# Editing a nanobody against a NIPSNAP domain protein

The target is a NIPSNAP domain-containing protein from Bacteroidota.

Target sequence, possibly a single domain: MAFHNKETSIESPIHQLRIYQVPKENRMVFHERFRDHAHRIMKKYGFNIVSIWESNFNNKVEFVYLLEWKDKKTMENAWKNFMADQEWKDIKKESSKIHGTFVENIEDRTLMLTDYSPQKKLLKE

Starting nanobody: QVQLVESGGGLVQPGRSLRLSCAASGYTVGLNRMAWYRQAPGKQRELVASIDNLGDTNYADSVKGRFTISRDNGKNTVYLQMNSLKPEDTAVYYCNVNYDEYWGQGTQVTVSS

Modelled complex:
Amino acid sequence: MAFHNKETSIESPIHQLRIYQVPKENRMVFHERFRDHAHRIMKKYGFNIVSIWESNFNNKVEFVYLLEWKDKKTMENAWKNFMADQEWKDIKKESSKIHGTFVENIEDRTLMLTDYSPQKKLLKE
Amino acid sequence: QVQLVESGGGLVQPGRSLRLSCAASGYTVGLNRMAWYRQAPGKQRELVASIDNLGDTNYADSVKGRFTISRDNGKNTVYLQMNSLKPEDTAVYYCNVNYDEYWGQGTQVTVSS
């Protein structure tokens, strides 16, 4: 009888790391927009932010946040809804009109937990 | 600065094929999430296909089996192969990186019956 090795349907969450390189002159307005608007609107669409950090490297401000998602489909749908949100679009348009381009570069990495990770889920047990 | 330039659109008959290209500068396509979106008149922009930093692809249900996203790291270019085109595929097609808020001009695809 042939053996069939089937992976279980129990899936670990996936994580999404985002790194924004922000010109120093835009540091305060970028944080204000994220803190006061983006964070709230993201929450509306089910974004699960693990943590938000700031760092400095080579004369640039780096704004970093980590998201936790049930799966890739949930992630893509949440981003679709967030990017289509009219309040968020209006806020971005107004910010761009006043300050121009806020951010020089955005990195995005989908991360998969290893089976030896100490945690299987980073947000609330 | 990031520049994403879409090309390869055109007018084609139903059932034909097109290949769209997205030339990227400022990002390495193999290290980032690259995606194709489309927007038909009067409709919201929708995800068509994506390929992430792990090489995993995702497709809209309406294009599965007909469209293929790929990348050529040597040319730093992302492609969308569109086979068996239908009138409902008519739209402006955009490439996007990392869910960025910036959108270029796109490339028009028209499938005329």

The target's site combines strand residues, notably Arg18 and Glu104 through Thr110, with helical residues including Lys72, Glu76, Trp79 and Met83. Numbering is sequential along each chain, not by antibody convention; CDR1 to CDR3 are the binder's variable loops. All structures and outcomes come from computation, not experiment.

## Trial 1: histidine in place of Asn53, glutamate in place of Leu54

In CDR2, Asn53 contacts target Arg109 and hydrogen-bonds to Thr110's backbone, while Leu54 rests against target Thr110 and Met112. What happens when both change?

Predicted binding is greatly reduced, and no reliable pose emerges. Putting a charge against nonpolar methionine may contribute.

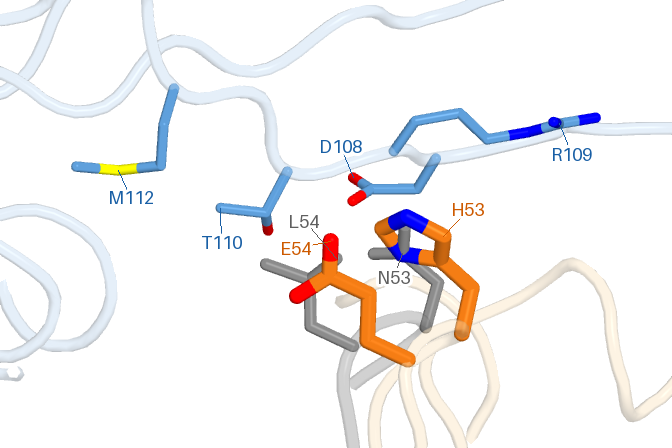
Histidine 53 and glutamate 54 (orange; old side chains gray) with target Arg109, Thr110 and Met112 (blue). These views use one predicted model apiece and draw its polar contacts as dashes; the description keeps to bonds found in a majority of the models.

## Trial 2: leucine in place of Tyr27, glycine in place of Asn98

Tyr27 (CDR1) hydrogen-bonds to target Asn105 and Ile106; Asn98 (CDR3) contacts target Arg18, Ile106 and Asp108. How do smaller residues fare?

The pair is predicted to stabilize the complex and becomes the baseline. Leu27 only grazes target Asn105, and Gly98 keeps just the backbone bond to Arg18. However, binder Val2 and Gly26 now reach Asn105, and Leu31 meets target Arg109, suggesting that the loops settle differently.

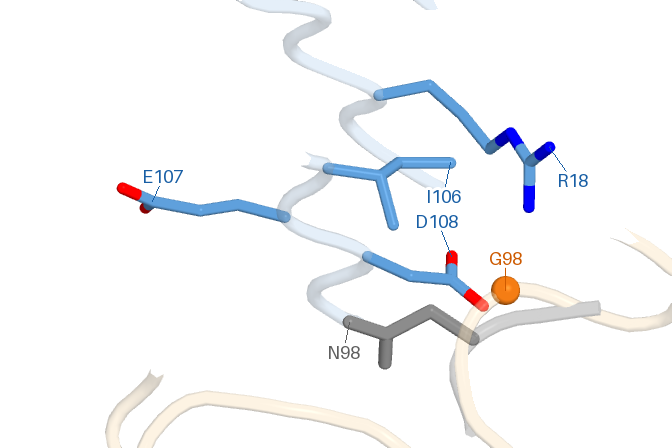
Glycine 98 with target Arg18, Ile106 and Asp108.

## Trial 3: isoleucine in place of Tyr99, valine in place of Asp100

In CDR3, Tyr99 lies against target Trp79 and Met83, and Asp100 brushes Met83. Do branched hydrocarbons suit this patch?

The calculation disfavors them. Ile99 keeps both partners and Val100 adds target Ile106, so the contacts leave the decline unexplained.

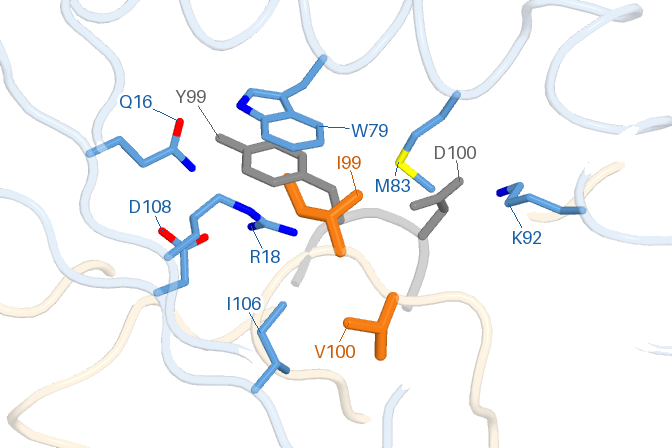
Isoleucine 99 and valine 100 with target Trp79, Met83 and Ile106.

## Trial 4: asparagine in place of Tyr99

What if a small amide replaces the binder's ring against target Trp79 and Met83?

This is expected to reduce affinity. Asn99 touches both residues but probably covers their nonpolar surfaces less well.

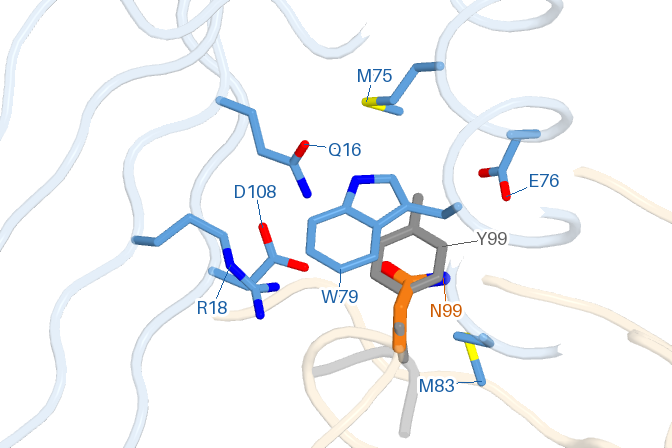
Asparagine 99 with target Trp79 and Met83.

## Trial 5: isoleucine in place of Thr57

Thr57 in CDR2 has no consistent target contact. Does isoleucine matter here?

Predicted binding is essentially unchanged, and the baseline stays. Ile57 finds no partner either, which likely explains this.

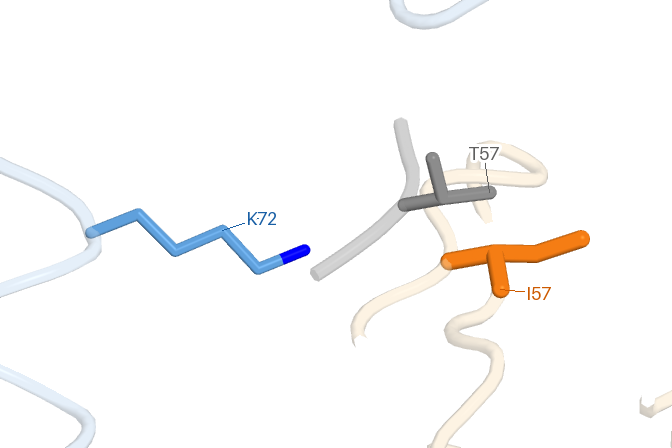
Isoleucine 57 with target Lys72.

## Trial 6: glutamate in place of Asp52 and Asp56, serine in place of Asn58

In CDR2, Asp52 forms a salt bridge with target Lys72, Asp56 skims that lysine, and Asn58 skims target Glu76. What do longer acids and a serine bring?

The variant is a much poorer predicted binder. Glu56 takes over the bridge, Glu52 bonds to target Thr110 but approaches Glu76, and binder Leu54 leaves target Met112. Repulsion between the acids may contribute.

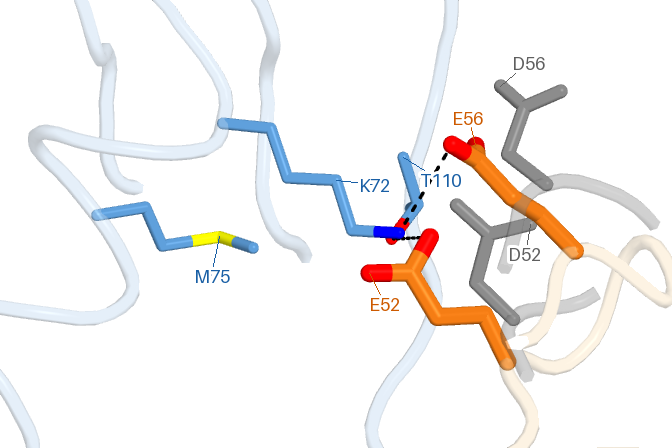
Glutamates 52 and 56 with target Lys72 and Thr110.

## Trial 7: serine in place of Leu31, lysine in place of Arg33, arginine in place of Glu101

In CDR1, Leu31 touches target Arg109 and Arg33 pairs backbones with target Asp108; CDR3's Glu101 grazes target Lys92. How does the complex respond?

It is predicted to be strongly destabilized. Ser31 and Lys33 make backbone bonds and Arg101 brushes target Met83, but bonds to target Asn105 and Arg18 disappear, possibly because the loops shift.

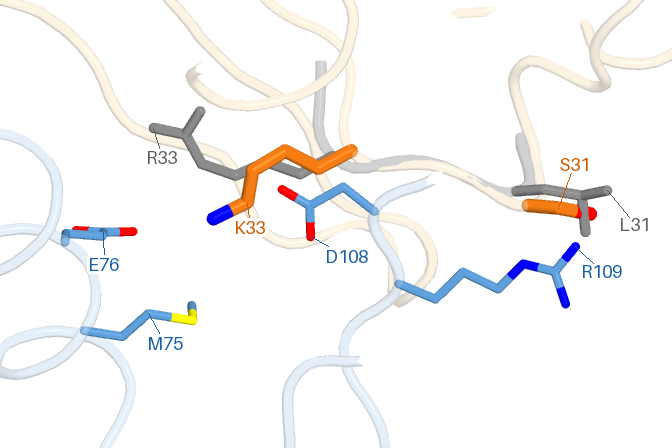
Serine 31 and lysine 33 with target Asp108 and Arg109.

## Trial 8: arginine in place of Asn32

Asn32 in CDR1 sits against target Glu107 and hydrogen-bonds to Asp108's backbone. Does a positive charge suit these acidic neighbours?

Expected affinity falls sharply. Arg32 bonds to target Ile106's backbone without forming a salt bridge, and other contacts with target Asn105 and Arg109 vanish. Arginine is probably too long here.

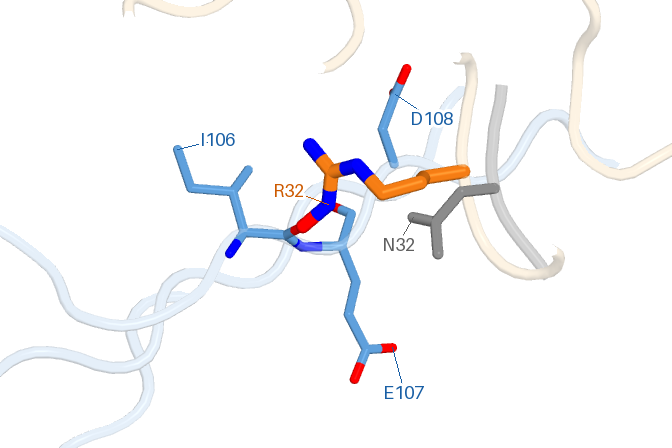
Arginine 32 with target Ile106, Glu107 and Asp108.

## Trial 9: tryptophan in place of Asn53, methionine in place of Tyr99

Binder Asn53 meets target Arg109 and Thr110, while Tyr99 covers target Trp79 and Met83. What do hydrophobic replacements do?

They are heavily disfavored by the calculation. Trp53 adds target Leu111, and Met99 trades Met83 for target Met75. The Lys72 salt bridge and two CDR1 contacts are lost, suggesting a disturbed fit.

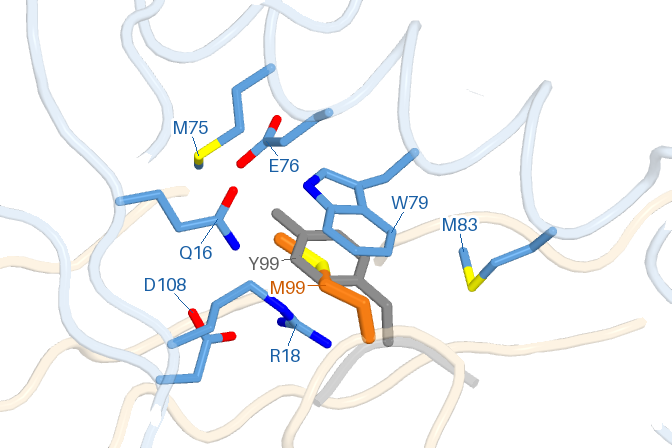
Methionine 99 with target Met75, Trp79 and Met83.

## Trial 10: alanine in place of Arg33, phenylalanine in place of Asp56, methionine in place of Glu101

Binder Arg33 pairs backbones with target Asp108; Asp56 and Glu101 lightly touch target Lys72 and Lys92, respectively. What follows from removing three charges?

Predicted binding drops steeply. Ala33 keeps the backbone bond, Phe56 reaches target Thr8, and Met101 meets target Tyr20, Val103 and Ile106. Losses at target Asn105 and Arg109 may outweigh these gains.

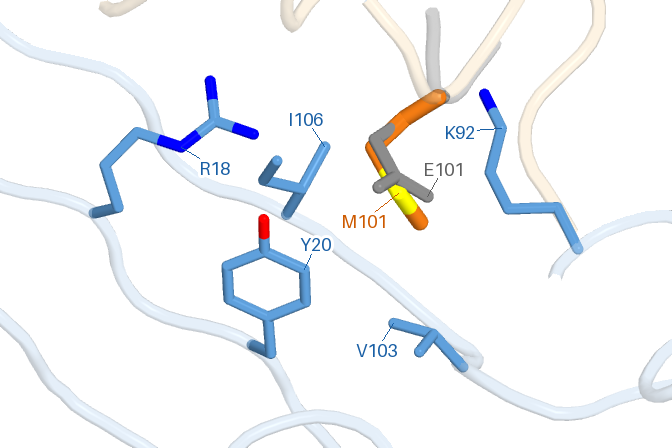
Methionine 101 with target Tyr20, Val103 and Ile106.

## Trial 11: glutamate in place of Asp100

Binder Asp100 hardly reaches target Met83. Does a longer acid change anything?

Expected affinity is about the same, so the baseline stands. Glu100 gains a salt bridge to target Arg18 and contacts with Tyr20 and Ile106, perhaps offset by the cost of burying charge and binder Gly26's lost bond to target Asn105.

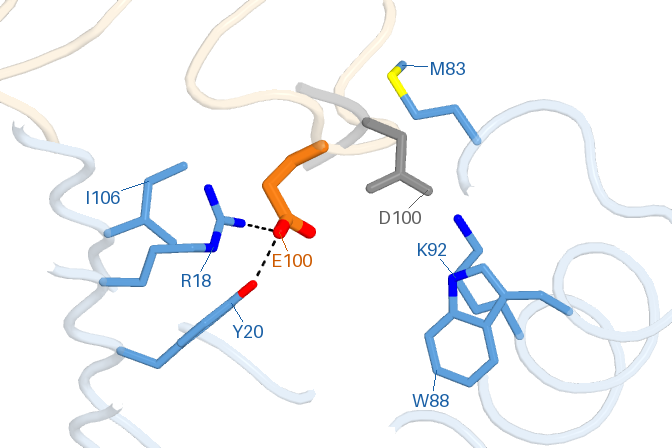
Glutamate 100 with target Arg18, Tyr20 and Ile106.

## Trial 12: lysine in place of Asp52 and Gly98, glycine in place of Asp100

Binder Asp52 pairs with target Lys72, Gly98 bonds to target Arg18, and Asp100 grazes target Met83. How does a more positive binder fare?

Predicted binding is far poorer, with no dependable pose. Repulsion from Lys72 and Arg18 is a plausible cause.

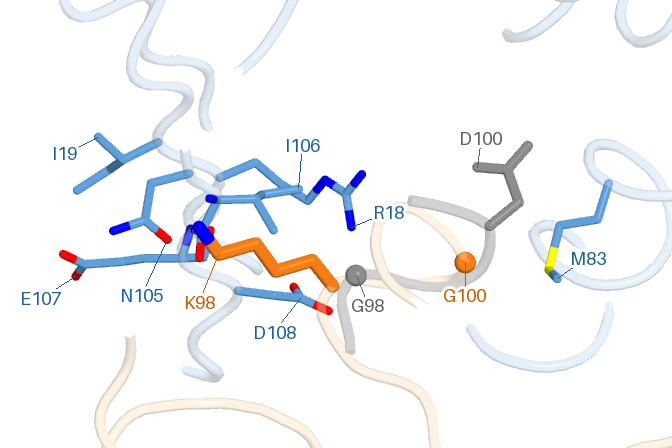
Lysine 98 and glycine 100, laid onto the earlier pose, with target Arg18, Met83 and Ile106.

## Trial 13: serine in place of Asp100

What if the binder's acid, marginally touching target Met83, becomes small and neutral?

Predicted binding is improved, making this the baseline. Ser100 only brushes target Tyr20, Met83 and Ile106, while binder Leu27 and Val97 take over from Tyr102 against Ile106. A small, uncharged polar residue may let its neighbours settle better.

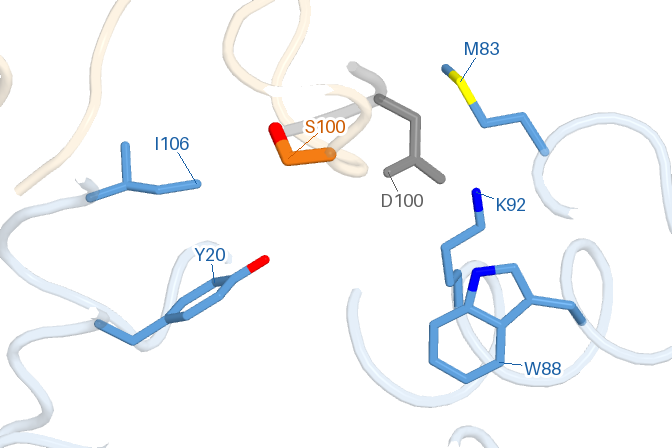
Serine 100 with target Tyr20, Met83 and Ile106.

## Trial 14: glutamine in place of Gly26, arginine in place of Leu31, methionine in place of Gly98

Binder Gly26 and Gly98 make backbone bonds to target Ile106 and Arg18, respectively; Leu31 now skims target Glu107 through Arg109. What do larger side chains do?

Together they are expected to enhance affinity, and they enter the baseline. Arg31 forms a salt bridge with Glu107 and pairs backbones with Asp108, while binder Arg33 now bridges to Asp108's side chain. Gln26 bonds to target Asn105, and Met98 makes little contact. Charge pairing probably helps, though no edit is isolated.

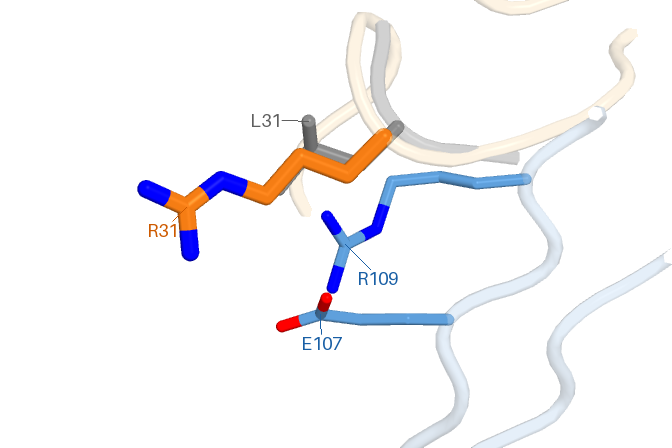
Arginine 31 with target Glu107 and Arg109.

## Trial 15: asparagine in place of Arg31, arginine in place of Asn58, glutamine in place of Tyr102

Binder Arg31 bridges to target Glu107, and Asn58 bonds to target Lys72 and Glu76. CDR3's Tyr102 covers target Ile106 and bonds to the backbone of Val103 through Asn105. Can other polar residues serve?

The calculation strongly disfavors them. Arg58 gains a salt bridge with Glu76, but Asn31 keeps only its backbone pairing and Gln102 bonds only to target Glu104. These losses likely dominate.

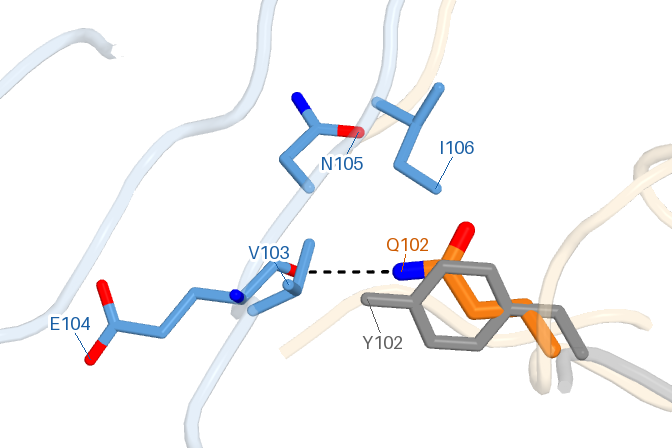
Glutamine 102 with target Val103 through Ile106.

## Trial 16: tyrosine in place of Asn53, valine in place of Tyr102

Binder Asn53 and Tyr102 hydrogen-bond to the target backbone, at Thr110 and Val103 through Asn105. What comes of replacing both?

The result is a poorer predicted binder. Tyr53 still touches target Arg109 and Val102 grazes target Ile106, but those hydrogen bonds are gone, a likely reason.

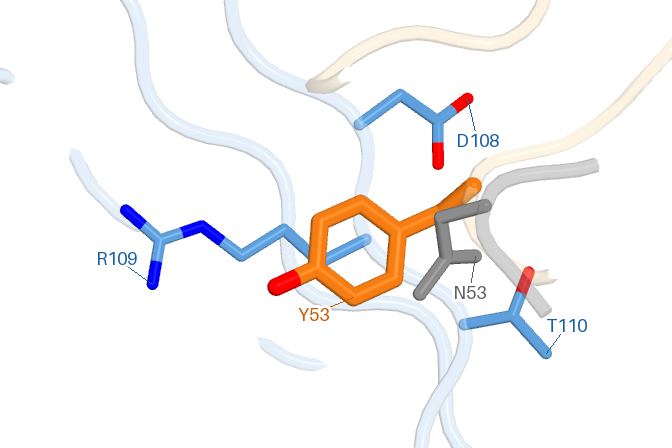
Tyrosine 53 with target Arg109 and Thr110.

## Trial 17: threonine in place of Arg33 and Asn53, methionine in place of Tyr99

Binder Arg33 engages target Met75, Asp108 and Thr110; Asn53 meets target Arg109 and Thr110; Tyr99 meets target Arg18 and Trp79. How does this combination compare?

It is predicted to destabilize the complex greatly. Thr53 and Met99 preserve their contacts and Thr33 hydrogen-bonds to Asp108, but the salt bridges to target Glu107 and Asp108 disappear, which may be the main cost.

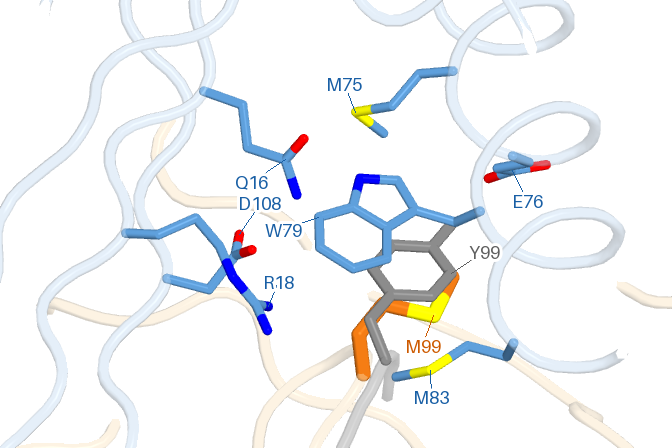
Methionine 99 with target Arg18 and Trp79.

## Trial 18: tyrosine in place of Asp56

Binder Asp56 now forms a salt bridge with target Lys72. What does a ring do here?

Predicted binding hardly moves, and the baseline is retained. Tyr56 merely brushes target Ala2 and Lys72, suggesting that this bridge contributes little.

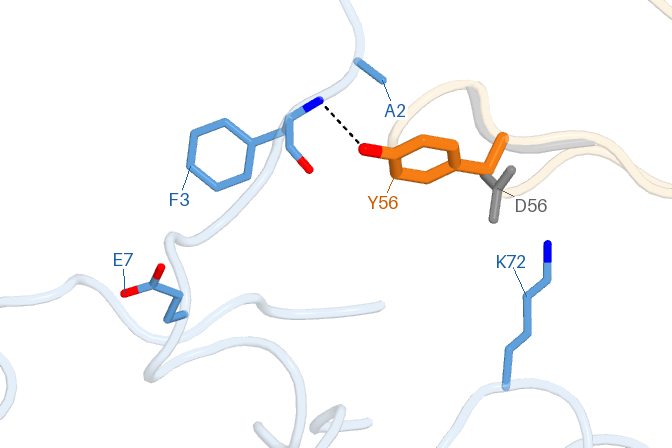
Tyrosine 56 with target Ala2 and Lys72.

## What this target wants from a binder

The best design comes from trial 14 and carries Gln26, Leu27, Arg31, Met98 and Ser100. It is a far better predicted binder than the start, with a confidently modelled interface.

Final sequence: QVQLVESGGGLVQPGRSLRLSCAASQLTVGRNRMAWYRQAPGKQRELVASIDNLGDTNYADSVKGRFTISRDNGKNTVYLQMNSLKPEDTAVYYCNVMYSEYWGQGTQVTVSS

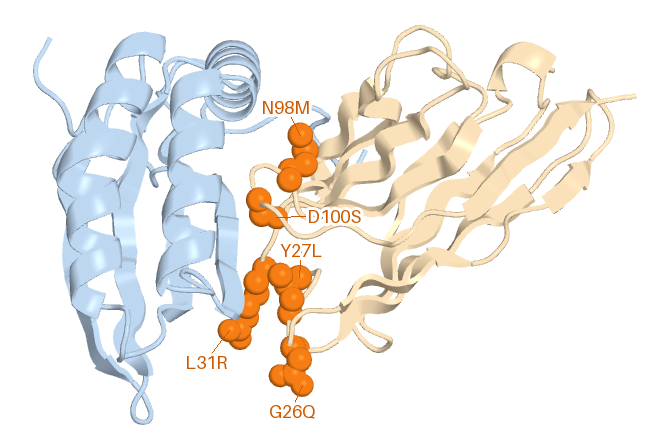
The final complex, target pale blue and binder pale orange, with changed side chains as orange spheres.

The predictions favor a binder that follows the target from Val103 to Thr110. Binder arginines 31 and 33 pair with its acids, while compact asparagines 32 and 53 and Tyr102 hydrogen-bond to its backbone. They also favor nonpolar Leu54 against target Met112, aromatic Tyr99 against target Trp79, and a small, neutral serine at binder position 100.

Single edits argue against a long arginine at binder position 32 or a small amide at 99. With less certainty, combined edits argue against bulky rings at 53, like charges near target Lys72, Glu76 or Arg18, and giving up the CDR1 salt bridges or Tyr102's hydrogen bonds.